How can a small protein hold on to a surface where greasy phenylalanines lie among charged side chains and exposed backbone? Nonpolar groups favor burial, while polar groups need partners to replace the water they give up. That is the problem posed by this site on the archaeal large ribosomal subunit protein eL18.

Target sequence: MDAKADPTNPVLRETIEFLKEQDAPIWNEVAENLGKVNRQRPEVNLSDLERVAEDGETVIIPGKVLGSGRLTKELDVAAFKASTGAREQIEEDGEFMFIRDLVEENPEGSKVRIVK

Starting minibinder: QRIKKSIQIFQDDKGDYEVQANVRYYDDSKGRRSLSFSFDADKSVSLEEVRRIAEQVLERLAKLLQ

In silico complex, binder last:
């Protein structure tokens, strides 16, 4: 493991490997998106979540959640990484978790929506 | 279990740490919620010490939420 290559690389690799071990197909799709080269890995703003997600949904972003925009919906959000601003807004009416947390809580991926 | 603790430790290209952590819990009136915190640490601090600090804060928060 080379500390100069990508500081988040071990966490990212471990997350992808964990997802590929899961049975439900959704986790393989999340792993595929996380495995993209850095420039192609999803980055989703709060304004995007406000636009596409339904109140009360559980969403997973296979990448980063950024704090641009306003989120007024109650969402349970999982992501690989999230800015401080994003977590603050999400937690006003909902819940933030890491990808592993969501998989452990909901191994079948029932009612989970991928947003990328 | 009503309380779950999570830590992710990222390291930037300078070797400095970014720690992101949360406590997830269930509130009878509000439903599922989380409390997140994050901090940065200089690369001269060991990974073991960074993790220990995050775990201590999480343990304190979890006790307060019980």
């Amino acid at each position: 493991m080379d500390a100069k290559a990508d500081p988040t690389n071990p966490v990212l690799r471990e997350t992808i490997e964990f997802l590929k071990e899961q049975d439900a197909p959704i986790w393989n799709e999340v792993a595929e998106n996380l495995g993209k080269v850095n420039r192609q890995r999803p980055e989703v703003n709060l304004s995007d979540l406000e636009r596409v997600a339904e109140d009360g949904e559980t969403v997973i972003i296979p990448g980063k959640v950024l704090g641009s925009g306003r989120l007024t919906k109650e969402l349970d959000v999982a992501a690989f990484k999230a800015s401080t601003g994003a977590r603050e807004q999400i937690e006003e009416d909902g819940e933030f978790m890491f990808i592993r947390d969501l998989v452990e809580e909901n191994p079948e991926g029932s009612k989970v929506r991928i947003v990328k | 279990q009503r309380i779950k603790k999570s830590i992710q430790i990222f390291q930037d290209d300078k070797g400095d740490y970014e720690v992101q952590a949360n406590v997830r819990y269930y509130d009878d009136s509000k439903g599922r919620r989380s409390l997140s915190f994050s901090f940065d640490a200089d690369k001269s601090v060991s990974l073991e010490e960074v993790r220990r600090i995050a775990e201590q804060v999480l343990e304190r928060l979890a006790k307060l939420l019980q």

All structures and outcomes here are model predictions, and experiments might tell a different story. The 66-residue binder faces the target with three β-strands. Each round mutates the reference, the best binder so far, which is initially the starting design.

## Round 1

Problem: Binder K4 forms salt bridges with target D101 and E104, binder F10 rests on target T8, F80 and K81, and binder R33 grazes the surface near target E74. Do K4Y, F10D and R33H reduce affinity?

Solution: Yes, predicted affinity falls sharply, and the reference stays. No reliable complex emerges, so we can only suspect the lost positive charges or the lost ring.

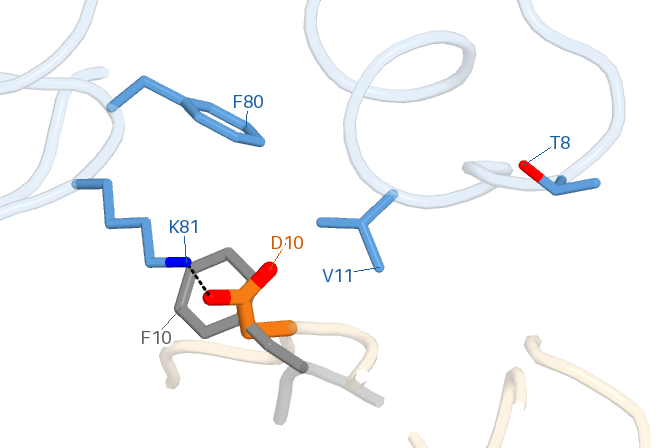
F10D beside target T8, V11, F80 and K81, with the old side chain gray, the new one orange and target residues blue. Here and below, any dashes link polar atoms that lie close in one sampled model; a bond that most other predictions lack is treated as absent in the text.

## Round 2

Problem: Binder Q11 brushes target P7 and T8, while binder R32 pairs with target E95 and E105. Do Q11K and R32H make the binder bind better?

Solution: Yes, predicted binding goes up, and this becomes the reference. Yet K11 finds no lasting partner, and H32 gives up the salt bridges, only skimming target D76, G94 and E95. The contacts do not explain the gain.

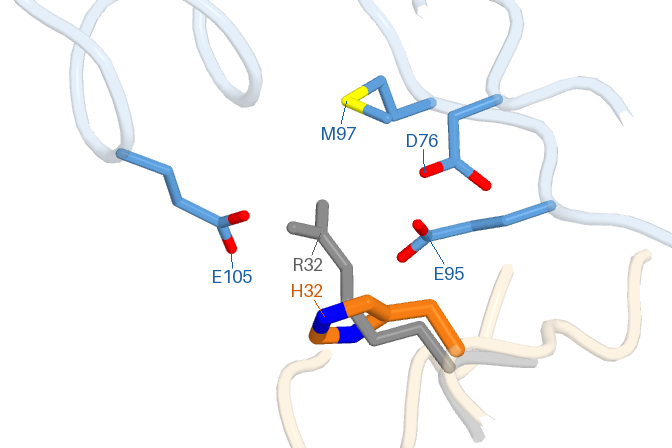
R32H with target D76, E95, M97 and E105.

## Round 3

Problem: Binder H32 lies lightly against target E95, binder L35 grazes target E91, and Q56, in the binder's helix, has no regular partner. Do H32R, L35R and Q56E make the binder stickier?

Solution: No, it is predicted to be about equally sticky, so the reference stays. R32 bridges to target D76, E95 and E105, while R35 and E56 add no contacts of note. Meanwhile binder K4 loses its bridge to target E105 and binder R33 its hydrogen bond to the target D93 backbone, so gains and losses may cancel.

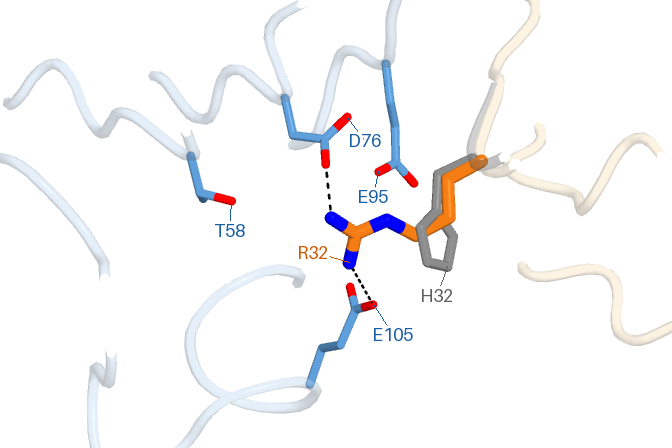
H32R with target T58, D76, E95 and E105.

## Round 4

Problem: Binder K4 pairs with target E105. Binder R33 bridges to target E74 and bonds to the D93 backbone, and binder S36 hydrogen-bonds to target E91. Do K4P, R33K and S36A leave binding better or worse?

Solution: Far worse in the prediction, with no dependable pose, and the reference stands. Proline can disrupt a strand, lysine lacks arginine's broad bonding group, and alanine has no hydroxyl. Any could be responsible.

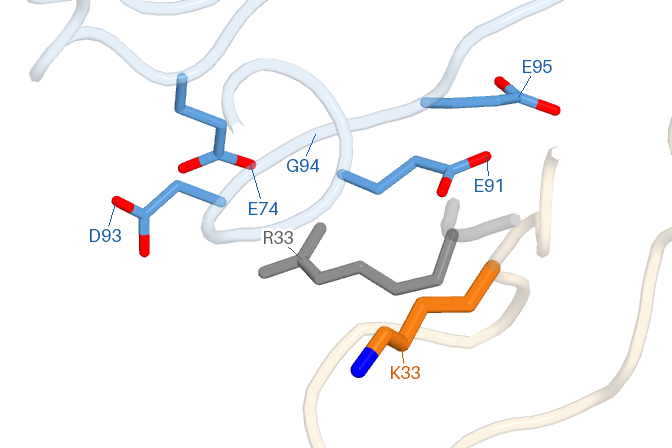
R33K, overlaid on the earlier design's pose, with target E74, E91, D93, G94 and E95.

## Round 5

Problem: Binder F10 sits against target V11, F80 and K81. Binder Q20 hydrogen-bonds to target R87 and the A82 backbone, and binder L35 grazes target E91. Are F10Y, Q20I and L35R bad news for binding?

Solution: No, good news: predicted binding rises, and all three enter the reference. Y10 keeps the ring contacts and adds a hydrogen bond to the target F80 backbone. I20 gives up its predecessor's hydrogen bonds but lies against target R87 and F98, while R35 remains peripheral. The added bond and a greasier neighbor for F98 are plausible causes, though neither is tested alone.

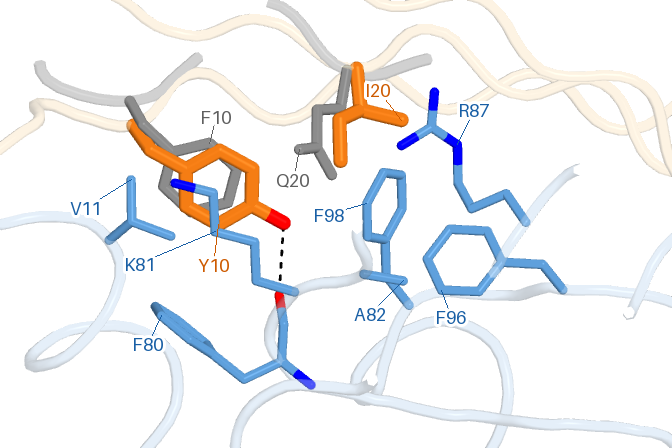
Q20I and F10Y with target V11, F80, K81, A82, R87, F96 and F98.

## Round 6

Problem: Binder I7 brushes target F98, binder R33 engages target E74, D93 and G94, and binder S36 bonds to target R87 and E91. Do I7P, R33E and S36A reduce affinity?

Solution: Yes, computed affinity drops steeply, and we keep the reference. The model cannot place the binder with confidence. Glutamate facing target acids probably repels them, but the strand proline and missing hydroxyl are suspects too.

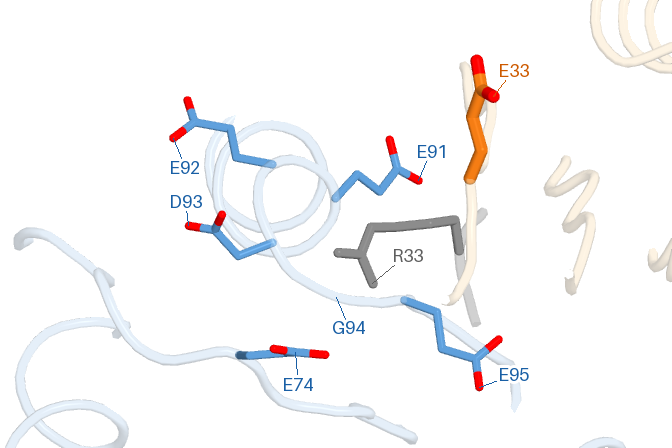
R33E, overlaid on the earlier design's pose, with target E74, E91, E92, D93, G94 and E95.

## Round 7

Problem: Binder N22 bonds to the target F96 backbone and touches F96 and F98, whereas binder R60 makes no sustained contact. Do N22V and R60A improve binding?

Solution: No, predicted binding stays about the same, and neither is kept. V22 loses the hydrogen bond but still meets both rings, and A60 stays out of the interface. Nonpolar contact may make up for the bond.

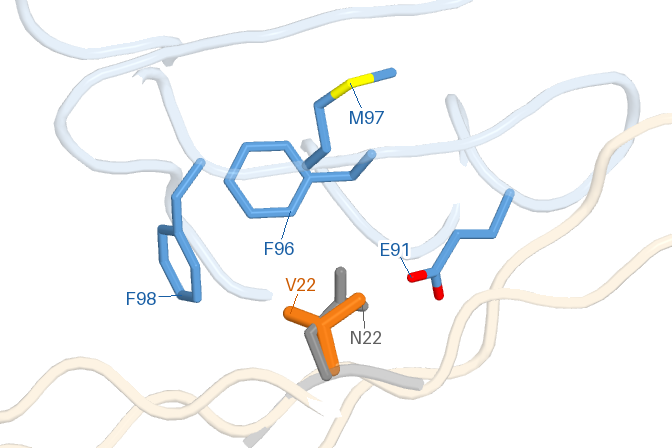
N22V with target E91, F96, M97 and F98.

## Round 8

Problem: Binder D27 has no stable target partner, and binder H32 leans on target E95. Do D27N and H32R make the binder stickier?

Solution: No, it is modelled as about equally sticky, and the reference holds. N27 stays unengaged, while R32 adds a salt bridge to target E105. Arginine here again brings no clear benefit, perhaps because exposed ion pairs compete with water.

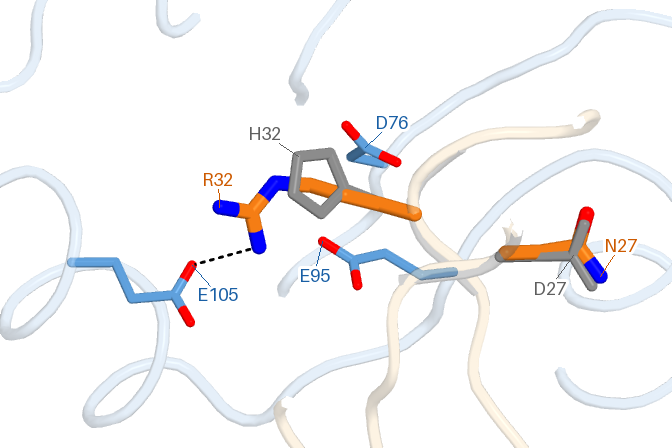
H32R and D27N with target D76, E95 and E105.

## Round 9

Problem: Binder I7 and I9 skim target F98 and V11 respectively, while binder Y10 covers target V11, F80 and K81. Is binding better or worse with I7V, I9T and Y10D?

Solution: Worse, the model predicts, so the reference stays. V7 and T9 remain marginal. D10 bonds to target N9 and pairs with K81, but loses V11 and the F80 backbone bond, and binder E18 loses its own bridge to K81. The aspartate may simply trade one ion pair for another while sacrificing the ring.

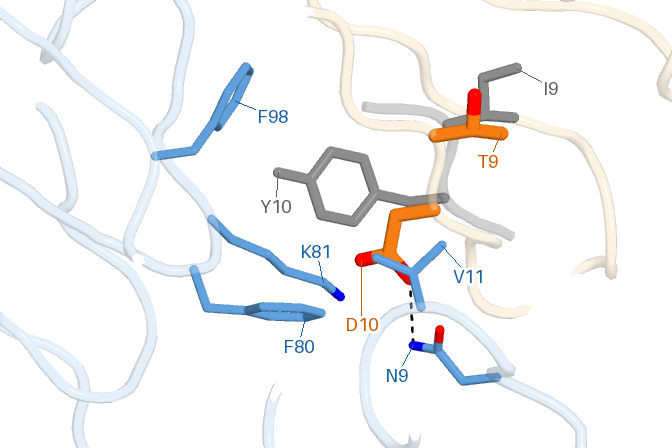
Y10D and I9T with target N9, V11, F80, K81 and F98.

## Round 10

Problem: Binder R2 and A21 have no consistent target contacts, and binder N22 meets target F96 and F98, bonding to the F96 backbone. Are R2N, A21G and N22V bad news for binding?

Solution: No, predicted binding rises, and this is the new reference. V22 rests on both rings, while N2 and G21 stay unengaged. Binder Q8 gains a bond to the target F80 backbone, and binder S34 settles against target E91. Since N22V with R60A was neutral, the other mutations may help indirectly, perhaps by adjusting the sheet.

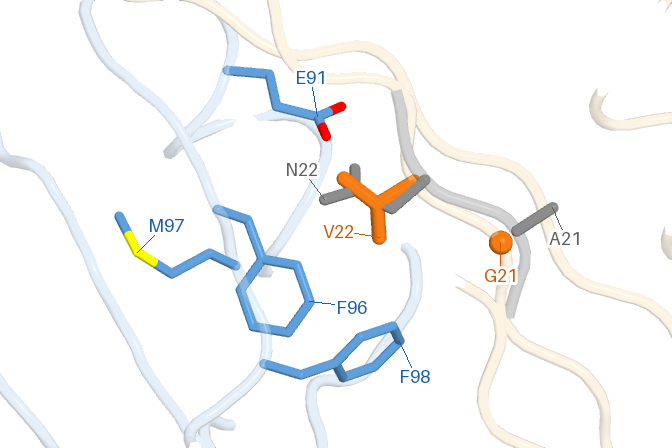
N22V and A21G with target E91, F96, M97 and F98.

## Round 11

Problem: Binder K4 now only grazes target E105, binder V22 lies on target F96 and F98, and binder R35 brushes target E91. Do K4A, V22F and R35G reduce affinity?

Solution: Yes, predicted affinity falls a long way, and the reference remains. With no trustworthy pose, the cause is uncertain. Phenylalanine may crowd a space that suits the smaller valine and asparagine, and glycine may loosen the strand.

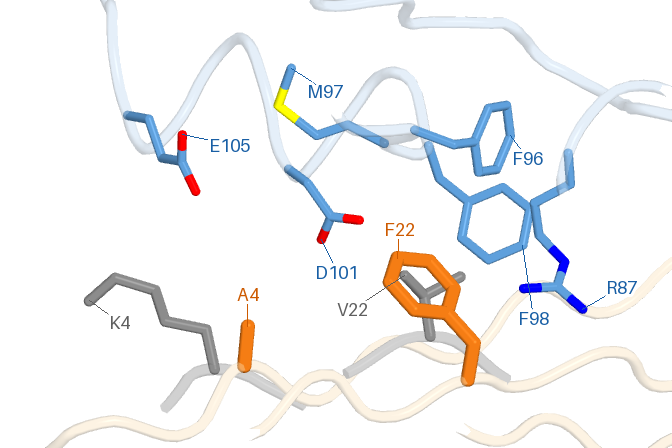
V22F and K4A with target R87, F96, M97, F98, D101 and E105.

## Round 12

Problem: Binder Y10 covers target V11, F80 and K81, binder I20 meets target R87 and F98, and binder R33 holds target E74 and D93. Do Y10W, I20N and R33N improve binding?

Solution: No, predicted binding is much worse, and none is kept. W10 leaves the tyrosine's patch for target N9, suggesting that it is too bulky. N20 bonds to target R87 and still touches F98, but N33, probably too short and lacking a charge, loses the salt bridge and backbone bond.

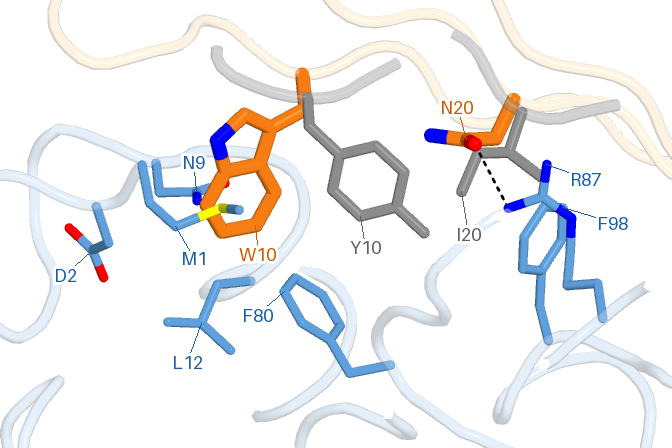
Y10W and I20N with target M1, D2, N9, L12, F80, R87 and F98.

## Round 13

Problem: Binder Y10 bonds to the target F80 backbone, binder R35 skims target E91, and binder S36 links target R87 and E91. Do Y10L, R35Q and S36A make the binder stickier?

Solution: No, it is predicted to be far less sticky, so the reference stays. L10 touches the same patch without the hydrogen bond, Q35 stays peripheral, and A36 keeps only its backbone bond to target E91. Binder R33 and S38 also lose their links to target E74 and T84. Removing the hydroxyls probably weakens a wider polar network.

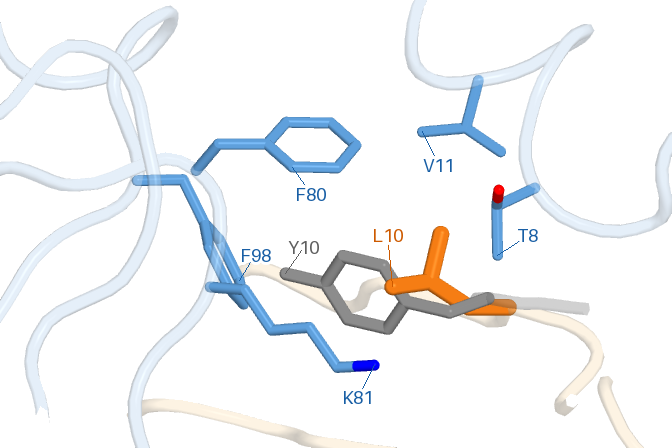
Y10L with target T8, V11, F80, K81 and F98.

## Round 14

Problem: Binder S6 touches target F98 and bonds to D101, binder I9 grazes target V11, and binder Y10 bonds to the target F80 backbone. Do S6R, I9Q and Y10I leave binding better or worse?

Solution: Worse by prediction, and the reference is unchanged. R6 bridges to target D101 and E104 but approaches the positive R100. Q9 stays marginal, and I10 keeps the nonpolar contacts without the bond. Repulsion and the missing tyrosine may outweigh the new bridges.

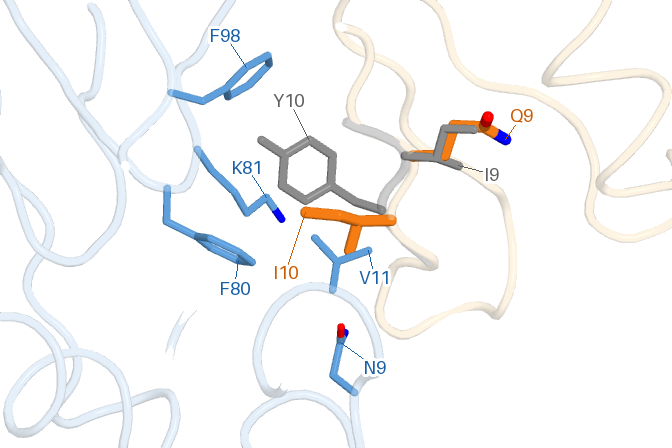
Y10I and I9Q with target N9, V11, F80, K81 and F98.

## Round 15

Problem: Binder Q8 touches target V11 and F98 and bonds to the F80 backbone. Binder S34 bonds to target E91 and the F96 backbone. Are Q8A and S34V bad news for binding?

Solution: Yes, predicted binding suffers, and both are dropped. A8 reaches only target F98, and V34 sits against target E91 and E95 without hydrogen bonds. Binder R33 also trades its bonds to target E74 and D93 for one to the E91 backbone. Polar groups left without partners likely account for the loss.

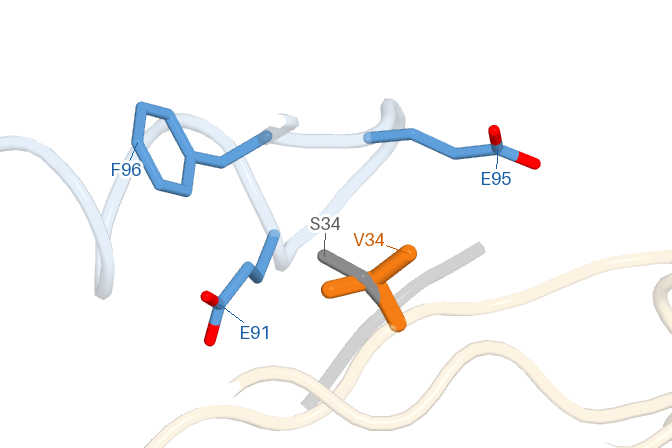
S34V with target E91, E95 and F96.

## Round 16

Problem: Binder K11 and K30 brush target T8 and E74 respectively, and binder E18 pairs with target K81. Do K11R, E18R and K30F reduce affinity?

Solution: Yes, predicted affinity falls sharply, and the reference stands. R11 gains a backbone hydrogen bond with target T8, and F30 remains marginal. R18, however, loses the salt bridge and sits near the like-charged target R87, and binder R33 loses target E74. The charge reversal is the likeliest culprit.

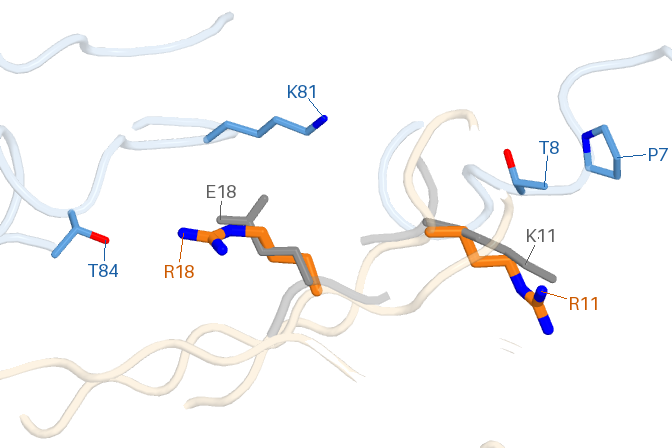
K11R and E18R with target P7, T8, K81 and T84.

## What the target asks for

The best design comes from round 10 and carries R2N, F10Y, Q11K, Q20I, A21G, N22V, R32H and L35R. It is predicted to bind far better than the start, with a confidently modelled interface.

Final sequence: QNIKKSIQIYKDDKGDYEVIGVVRYYDDSKGHRSRSFSFDADKSVSLEEVRRIAEQVLERLAKLLQ

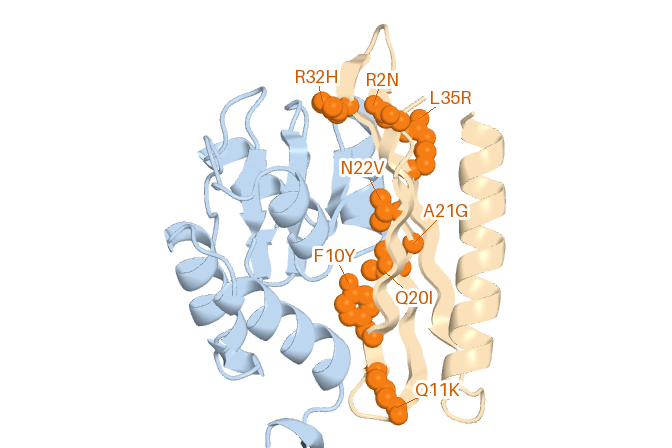
The final complex, with the target pale blue, the binder pale orange and side chains that differ from the start as orange spheres.

Because mutations came in groups, each preference is an inference. The predictions favor tyrosine at binder position 10, covering target V11, F80 and K81 while bonding to backbone. Binder I20 and V22 supply compact nonpolar side chains against target F98, though asparagine also serves at 22.

Around this center, the predictions favor well-placed polar groups. Binder S6 meets target D101, binder Q8 the target F80 backbone, and binder S34, S36 and S38 the target's T84, R87, E91 and F96 backbone. Charges should be complementary: binder E18 for target K81, binder R24 for target E95 and E105, and binder R33 for target E74. Histidine suffices at binder position 32.

The predictions disfavor designs with strand prolines, extra bulk at binder positions 10 or 22, missing hydroxyls at 34 or 36, or positive charge near target R87 or R100. Every design replacing binder K4 or R33 also fares poorly, although K4's late contact is faint. Extra salt bridges alone are no assurance of better predicted binding.